Researcher: How does an antibody grip a surface where acidic and basic side chains crowd together among exposed loop backbone? That is the problem at this site on a cysteine methyltransferase from Armatimonadota.

The target sequence is: MGVKEDIFAVVRTIPRGMVLSYGQVAEMLPTGPMPARIVGQIMAQSPPDVPWQRVVARDGTLAIAKRSPAMAAQQRQLLESEGVTFDPAGRVNMDRHCWQTGGFVGGLFDDE

The starting Fv is: VH: EVQLVQSGPELKKPGASVKVSCKASGYIFTSFSMNWVRQAPGQGLEWMGWINTDTGKPTYADDFKGRFVFSLDTSVSTAYLQISSLKAEDTAVYYCERMGGPSNWGQGTLVTVSS VL: DIQVTQSPSSLSASVGDRVTITCITSTDAHYNLNWYQQKPGKVPKLLISGASNLEPGVPSRFSGSGSGTDFTLTISSLQPEDVATYYCLQLSYTTDTFGQGTKVEIK

The two are predicted to dock like this:
């Protein structure tokens, strides 16, 4: 119950080859926005079927790198397998791959 | 279902202009950027660039900086390719392709430039 | 200046043959390499994304491998409906680059 399941539900809606920022995920929650860092903390508990790789920092940084370089490398490989591109500093090209939350209403409201 | 429907074939004289349209349906247009790809008769695919459909910002491959202009009309979910000062070597099929999610291509628009 | 070189430019093989097409990139693509199929008179179709990920509906005889600068598309048992030109595409930060294509024919 609650915010954890809501976060995973939002993340499951992100199309292959697209990303959202932690702040964007937070803004899409039914209970209203919350701090992006809380989303990041909950994402660390993602079950295997949640496409956790599709959530990045607002600037395209793979924030997990500060805690686990191995997990950041895995995230990058998963994103590249989906066609997501990176700059030389290892940031996602957000202009190409950021999924606009204003353009996606259906994930949380498909049943309405 | 996702569809990209392009405008019909164009026959032009050198020096003229052409505007190819690519109308999207079945998804939220501004959520996915749009690629443009060219294929001259009997030749391979050439990536021309892409446009961010939310911001309207285009990015062009080096060979397509100049006479080629990408634009949008988001009110009708349509991307445009305009080619000015047409040359015979611009004769090609021009494709739009949605970036991200499942790949989807327009049917192509043949532009023929002939005296 | 990114260059993407496919080999061979064309090939002719028999039904049931194993076909291998290679793609060499001038810059490190990591896994940002797609493979497309274009049958005669048709629009291109994405077969493989991210070097090795088979797209839905694509027959399992197609596979992709490689990373960095060396990539391979394999058709394990060539079928008549596989007659097409195959293209690799390197996706980089702001630009994408097609290989020149490989035309596959049946003997």
């Amino acid at each position: 119950m609650g915010v954890k399941e809501d976060i995973f539900a939002v993340v499951r809606t992100i199309p292959r080859g697209m990303v959202l920022s932690y702040g964007q995920v937070a803004e899409m929650l039914p209970t209203g926005p919350m701090p992006a860092r809380i989303v990041g903390q909950i994402m660390a508990q993602s079950p295997p079927d949640v496409p956790w790789q599709r959530v990045v920092a607002r600037d395209g940084t793979l924030a997990i790198a500060k805690r686990s370089p191995a997990m950041a490398a895995q995230q990058r490989q998963l994103l590249e397998s989906e066609g997501v591109t990176f700059d030389p500093a290892g940031r996602v090209n957000m202009d190409r791959h950021c999924w606009q939350t204003g353009g996606f209403v259906g994930g949380l409201f498909d049943d309405e | 279902e996702v569809q990209l429907v392009q405008s019909g074939p164009e026959l032009k004289k050198p020096g003229a202009s052409v505007k190819v349209s690519c109308k999207a349906s079945g998804y939220i247009f501004t959520s996915f950027s749009m690629n443009w790809v060219r294929q001259a008769p009997g030749q391979g695919l050439e990536w021309m660039g892409w446009i961010n459909t939310d911001t309207g910002k285009p990015t062009y491959a080096d060979d397509f900086k100049g006479r080629f202009v990408f634009s949008l009309d988001t009110s009708v979910s349509t991307a445009y390719l305009q080619i000015s000062s047409l040359k015979a070597e611009d004769t090609a099929v021009y494709y739009c392709e949605r970036m991200g999610g499942p790949s989807n291509w327009g049917q192509g628009t043949l532009v023929t430039v002939s005296s | 200046d990114i260059q993407v070189t496919q080999s061979p430019s064309s090939l002719s093989a028999s039904v049931g043959d194993r076909v291998t097409i290679t793609c060499i990139t001038s810059t490190d693509a990591h896994y940002n390499l797609n493979w497309y199929q274009q049958k005669p008179g048709k629009v291109p179709k994405l077969l493989i994304s991210g070097a090795s990920n088979l797209e839905p509906g694509v027959p399992s005889r197609f596979s992709g491998s490689g990373s960095g600068t060396d990539f391979t598309l394999t058709i394990s048992s060539l079928q008549p409906e596989d007659v097409a030109t195959y293209y690799c595409l390197q996706l980089s930060y702001t630009t994408d680059t097609f290989g020149q294509g490989t035309k596959v024919e049946i003997k």

Modeller: Every structure and binding outcome here is computed, and none is measured. Numbering runs sequentially along each chain. At the start, VL lies against the target helix bearing E80 and the loop after it, while VH covers target P15 to M18 and D95 to Q100. Each mutant is made from the best design so far, the incumbent, and compared with it.

Researcher: In CDR-L3, VL Y93 rests on target F86, D87 and N93, and its backbone hydrogen-bonds to N93. Is VL Y93->K a poorer binder than the incumbent?

Modeller: Yes, it is predicted to be far poorer. No reliable bound arrangement emerges, so its contacts are unknown. A flexible, charged chain probably cannot replace the broad ring.

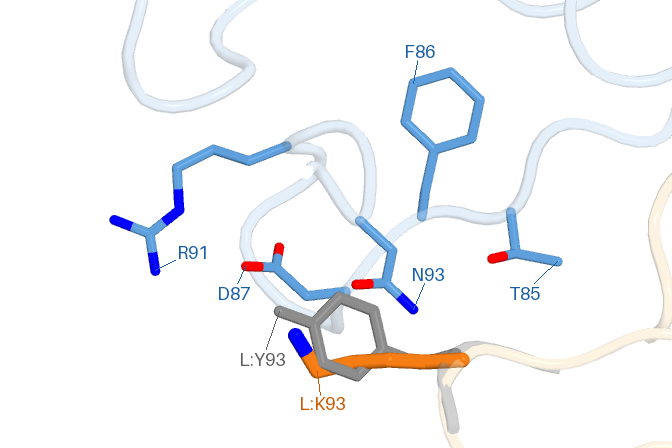
VL Y93->K near target F86, D87 and N93, with the old side chain gray, the new one orange and target residues blue. Only one of the repeated predictions is pictured each time, with dashes for its possible hydrogen bonds; a bond that most other predictions lack is treated as absent in the text.

Researcher: VL G50 in CDR-L2 only grazes target E80 and S81. How does VL G50->N fare?

Modeller: Far worse in the prediction, again without a trustworthy pose. There may be no room for a side chain so near the helix, or the loop may need glycine's backbone freedom.

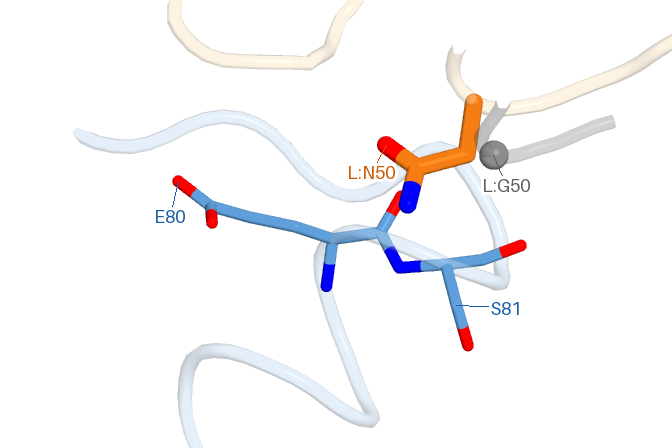
VL G50->N beside target E80 and S81.

Researcher: VL N53, in the same loop, brushes target S81. Should VL N53->L be considered a gain of binding?

Modeller: No, predicted binding is neutral. Leucine only skims target R16 and S81. Elsewhere, hydrogen bonds to target T85 and Q100 appear and contact with M18 is lost. The position seems too peripheral to matter much.

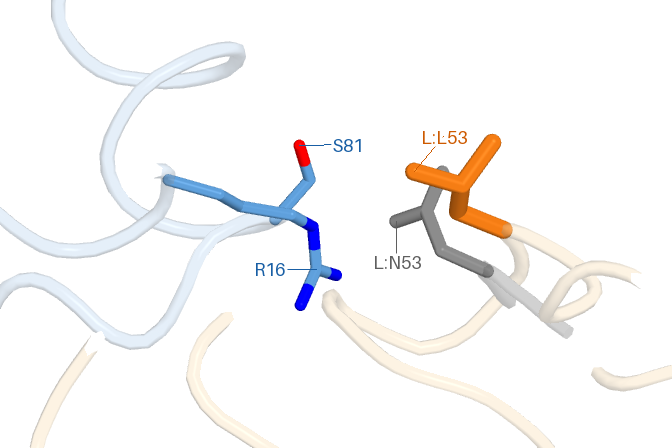
VL N53->L near target R16 and S81.

Researcher: VL H30 in CDR-L1 lies against target R76 and E80, hydrogen-bonding to R76. Does VL H30->R help, hurt or do neither?

Modeller: It helps predicted binding and becomes the incumbent. Arginine keeps the packing and forms a salt bridge with E80, though it sits near the like charge of R76. VL N32 and G50 gain hydrogen bonds to the backbone of target E80 and S81, while VL Y31 loses its bond to E80. The benefit could come from removing histidine and letting the neighbours resettle as much as from the new charge.

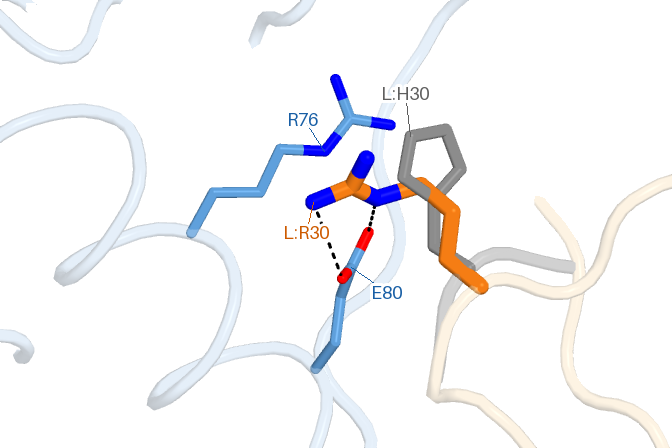
VL H30->R beside target R76 and E80.

Researcher: VL T94 in CDR-L3 makes no lasting contact with the target. Does VL T94->D loosen the hold?

Modeller: No, the modelled hold becomes firmer, and this substitution is also carried forward. Aspartate hardly reaches target N93 and R96. However, the backbones of VL S92 and Y93 gain hydrogen bonds to target T85 and R96 respectively, and VH N52 gains one to target D95. The effect looks indirect, perhaps a better seating of the loop.

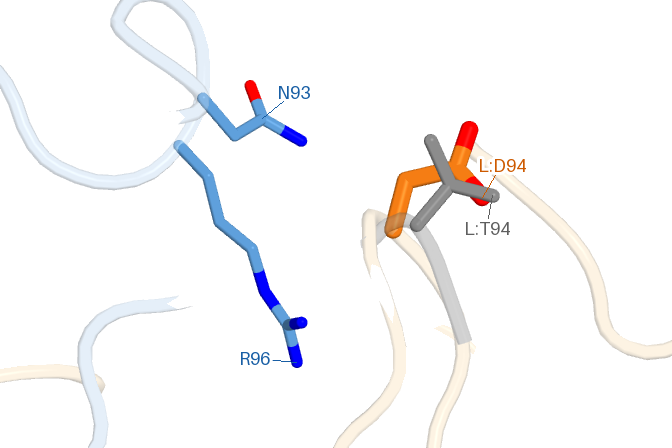
VL T94->D near target N93 and R96.

Researcher: VL Y93 now bonds through its backbone to target T85, N93 and R96, and still covers F86, D87 and N93. Is VL Y93->L a poorer binder?

Modeller: Yes, far poorer by prediction. The backbone bonds survive, as does packing against D87 and N93, but the F86 contact goes. Hydrophobicity alone seems insufficient, and the ring's flat shape may be what fits.

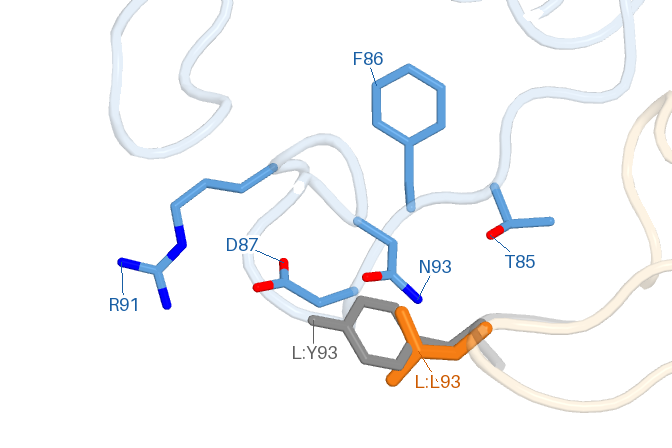
VL Y93->L with target T85, F86, D87 and N93.

Researcher: VL Y31 in CDR-L1 leans on target Q77, and VL Y93 has the contacts just described. How does VL Y31->T + Y93->E fare?

Modeller: It is predicted to fare worse. Threonine leaves Q77 and only grazes target E80. Glutamate keeps the backbone bonds and touches F86 and D87, but loses the packing on N93 and brings its negative charge near D87. Repulsion and the missing ring are plausible causes, though this mutant cannot separate the two substitutions.

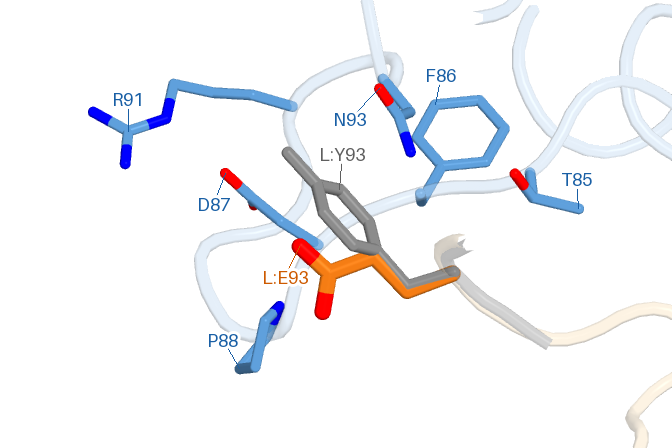
VL Y93->E with target F86, D87 and N93.

Researcher: Take VL Y31 alone, with its contact to target Q77. Does VL Y31->S count as a gain of binding?

Modeller: No, computed binding is about unchanged. Serine also gives up Q77 and merely brushes E80, so this ring appears dispensable. That points to VL position 93 in the double mutant, although serine is not threonine.

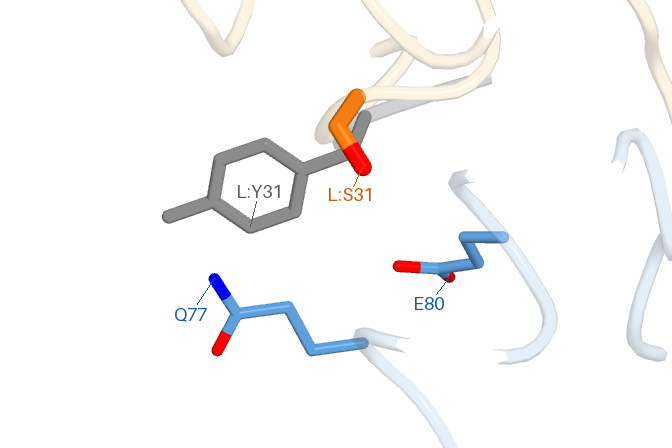
VL Y31->S near target Q77 and E80.

Researcher: Return to VL Y93 and its ring against target F86, D87 and N93. How would you rate VL Y93->S?

Modeller: It hurts predicted binding. The backbone bonds remain and VL L91 picks up contact with target T85, but the packing at VL position 93 vanishes. Every replacement tried lacks the ring and loses ground, which suggests that it matters. The contacts do not explain why serine costs less than leucine.

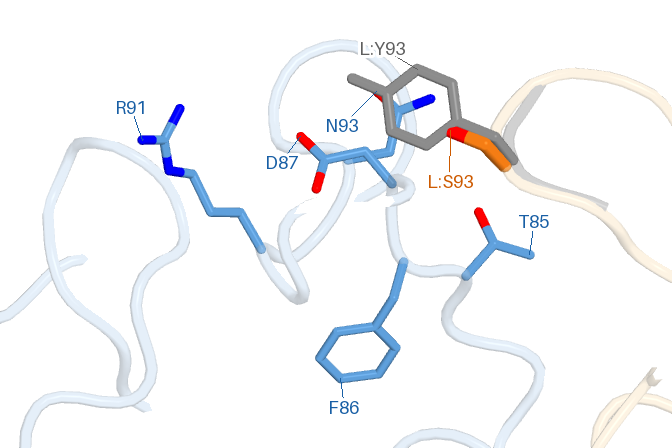
VL Y93->S with target T85, F86, D87 and N93.

Researcher: VL D94 sits just at the edge of target N93 and R96. Does VL D94->N weaken the hold?

Modeller: No, the expected hold is much the same, and aspartate stays. Asparagine hydrogen-bonds to N93 without a clear benefit. Since the neutral amide does as well, the earlier gain over threonine probably owes more to shape or loop conformation than to charge.

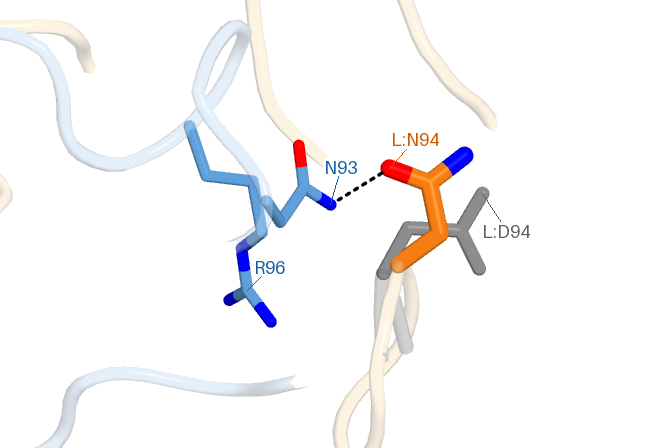
VL D94->N near target N93 and R96.

Researcher: VH S33 in CDR-H1 grazes target R96, and VH P102 in CDR-H3 has no stable target contact. Is VH S33->N + P102->E a poorer binder?

Modeller: No, it is predicted to bind better, and both substitutions join the incumbent. Asparagine hydrogen-bonds to target Q100 and to the backbone of D95 and R96. VH N52 trades a bond to D95 for one to Q100, which the backbone of VH T30 also engages. Glutamate stays out of contact. An amide that both donates and accepts hydrogen bonds suits this polar loop, but removing proline could reshape CDR-H3, so neither substitution can take the credit alone.

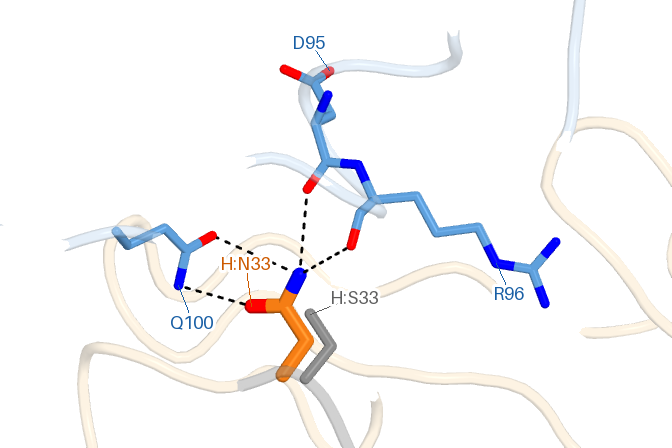
VH S33->N with target D95, R96 and Q100.

Researcher: VL E55 in CDR-L2 forms a salt bridge with target R16. How does VL E55->K compare with the incumbent?

Modeller: About equally in the prediction, so glutamate stays. Lysine puts a like charge near R16, and VL N32 loses its bond to the backbone of target E80. The contacts do not explain this tolerance, although water may screen the charges.

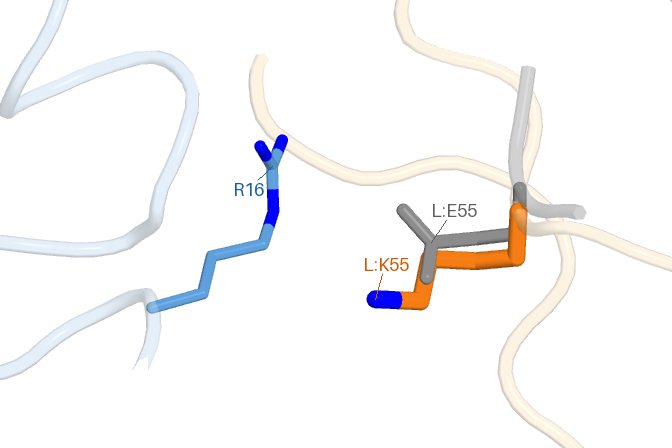
VL E55->K beside target R16.

Researcher: VL R30 lies along target R76 and E80, with its salt bridge to E80. Is VL R30->G a gain of binding?

Modeller: No, it is predicted to be neutral, and arginine is kept. Glycine scarcely touches E80, but VL Y31 regains packing and a backbone bond there, while VL S49 loses its bond to target S81. The salt bridge seems unnecessary, perhaps because repulsion from R76 offsets it or because VL Y31 compensates.

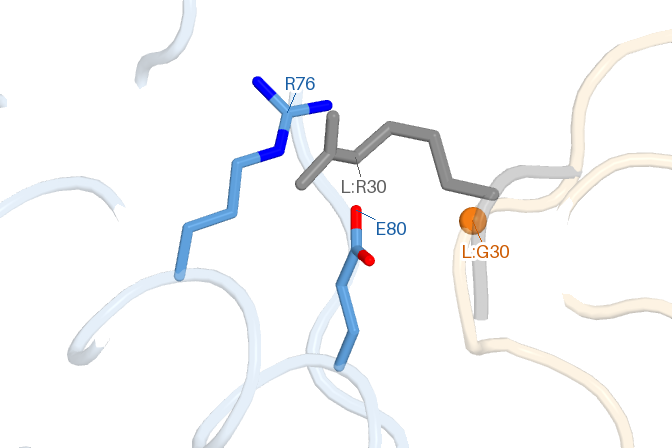
VL R30->G near target R76 and E80.

Researcher: VH I28 in CDR-H1 makes no regular target contact. VL S49, in the framework, hydrogen-bonds to target R16 and the backbone of S81. What is your rating of VH I28->V + VL S49->G?

Modeller: Neutral for modelled binding, so neither is adopted. Valine remains out of contact, and glycine loses the hydrogen bonds and only brushes S81. Those bonds probably add little, unless one substitution masks the other.

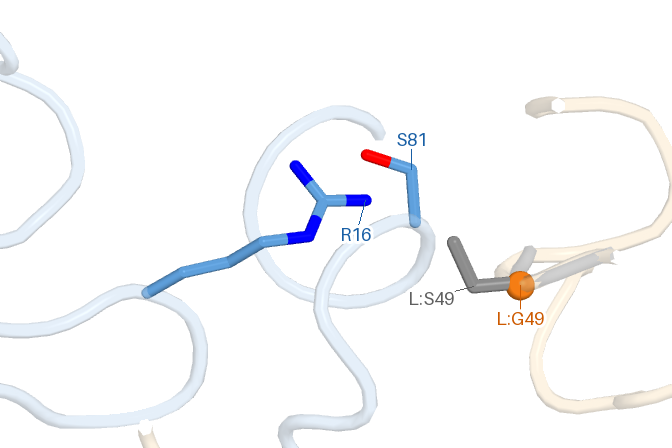
VL S49->G near target R16 and S81.

Researcher: VH F32 in CDR-H1 nestles against target P15 and M18. Does VH F32->E reduce the hold?

Modeller: Yes, the predicted hold is reduced. Glutamate just grazes target P15 and Q100, and VH S31 loses a hydrogen bond to the Q100 backbone. Proline and methionine offer a nonpolar patch, which likely suits a ring better than a carboxylate that prefers water.

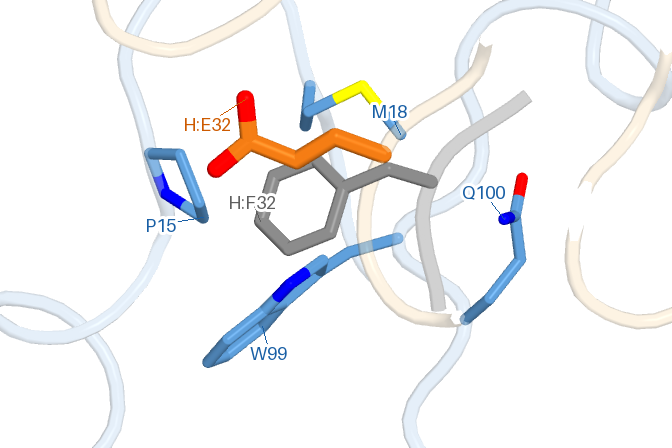
VH F32->E with target P15, M18 and Q100.

Researcher: VH N33 hydrogen-bonds to target Q100 and the backbone of D95 and R96. Is VH N33->Y a poorer binder?

Modeller: Yes, the prediction is poorer. Tyrosine lies against R96 but makes none of those bonds. VH T30 and N52 also lose their bonds to Q100, and VH M99 loses contact with R96. The bulky ring seems to disrupt a network that a compact amide fits into.

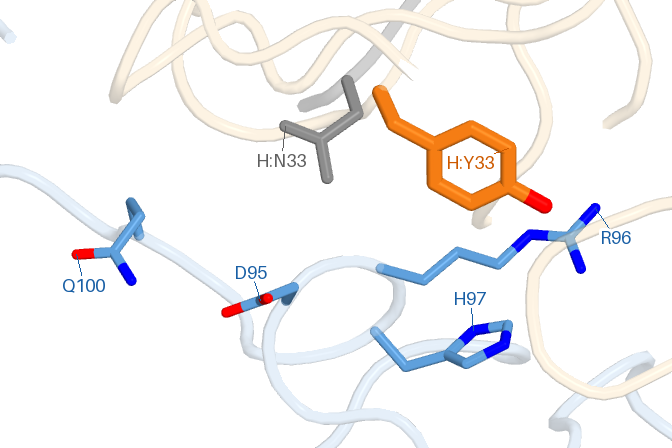
VH N33->Y with target D95, R96 and Q100.

Researcher: Which design is best overall?

Modeller: The one carrying VL H30->R + T94->D and VH S33->N + P102->E. It is predicted to bind far better than the start, and its interface is modelled with confidence.

Its sequence is: VH: EVQLVQSGPELKKPGASVKVSCKASGYIFTSFNMNWVRQAPGQGLEWMGWINTDTGKPTYADDFKGRFVFSLDTSVSTAYLQISSLKAEDTAVYYCERMGGESNWGQGTLVTVSS VL: DIQVTQSPSSLSASVGDRVTITCITSTDARYNLNWYQQKPGKVPKLLISGASNLEPGVPSRFSGSGSGTDFTLTISSLQPEDVATYYCLQLSYDTDTFGQGTKVEIK

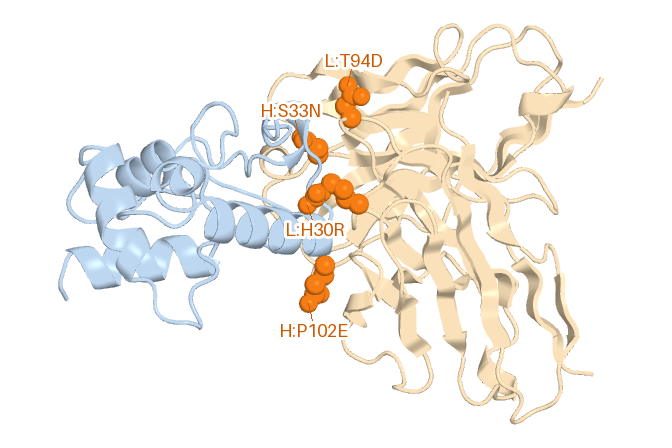
The final complex, with the target pale blue, the binder pale orange and side chains that differ from the start as orange spheres.

Researcher: What does this target want from a binder?

Modeller: The predictions favor tyrosine at VL 93, over target F86, D87 and N93, and phenylalanine at VH 32, against target P15 and M18. They favor asparagine at VH 33, bonding to target D95, R96 and Q100, though its gain is seen only together with VH E102. Aspartate or asparagine suits VL 94, and arginine or glycine suits VL 30. VH W50 and M99 and the salt bridge from VL D96 also engage target R96, but remain untested.

VL positions 31, 49, 53 and 55 tolerate the changes tried, and the salt bridges to target E80 and R16 each appear expendable. The predictions argue against losing the ring at VL 93, enlarging VL G50, placing an acid at VH 32 or putting a bulky ring at VH 33.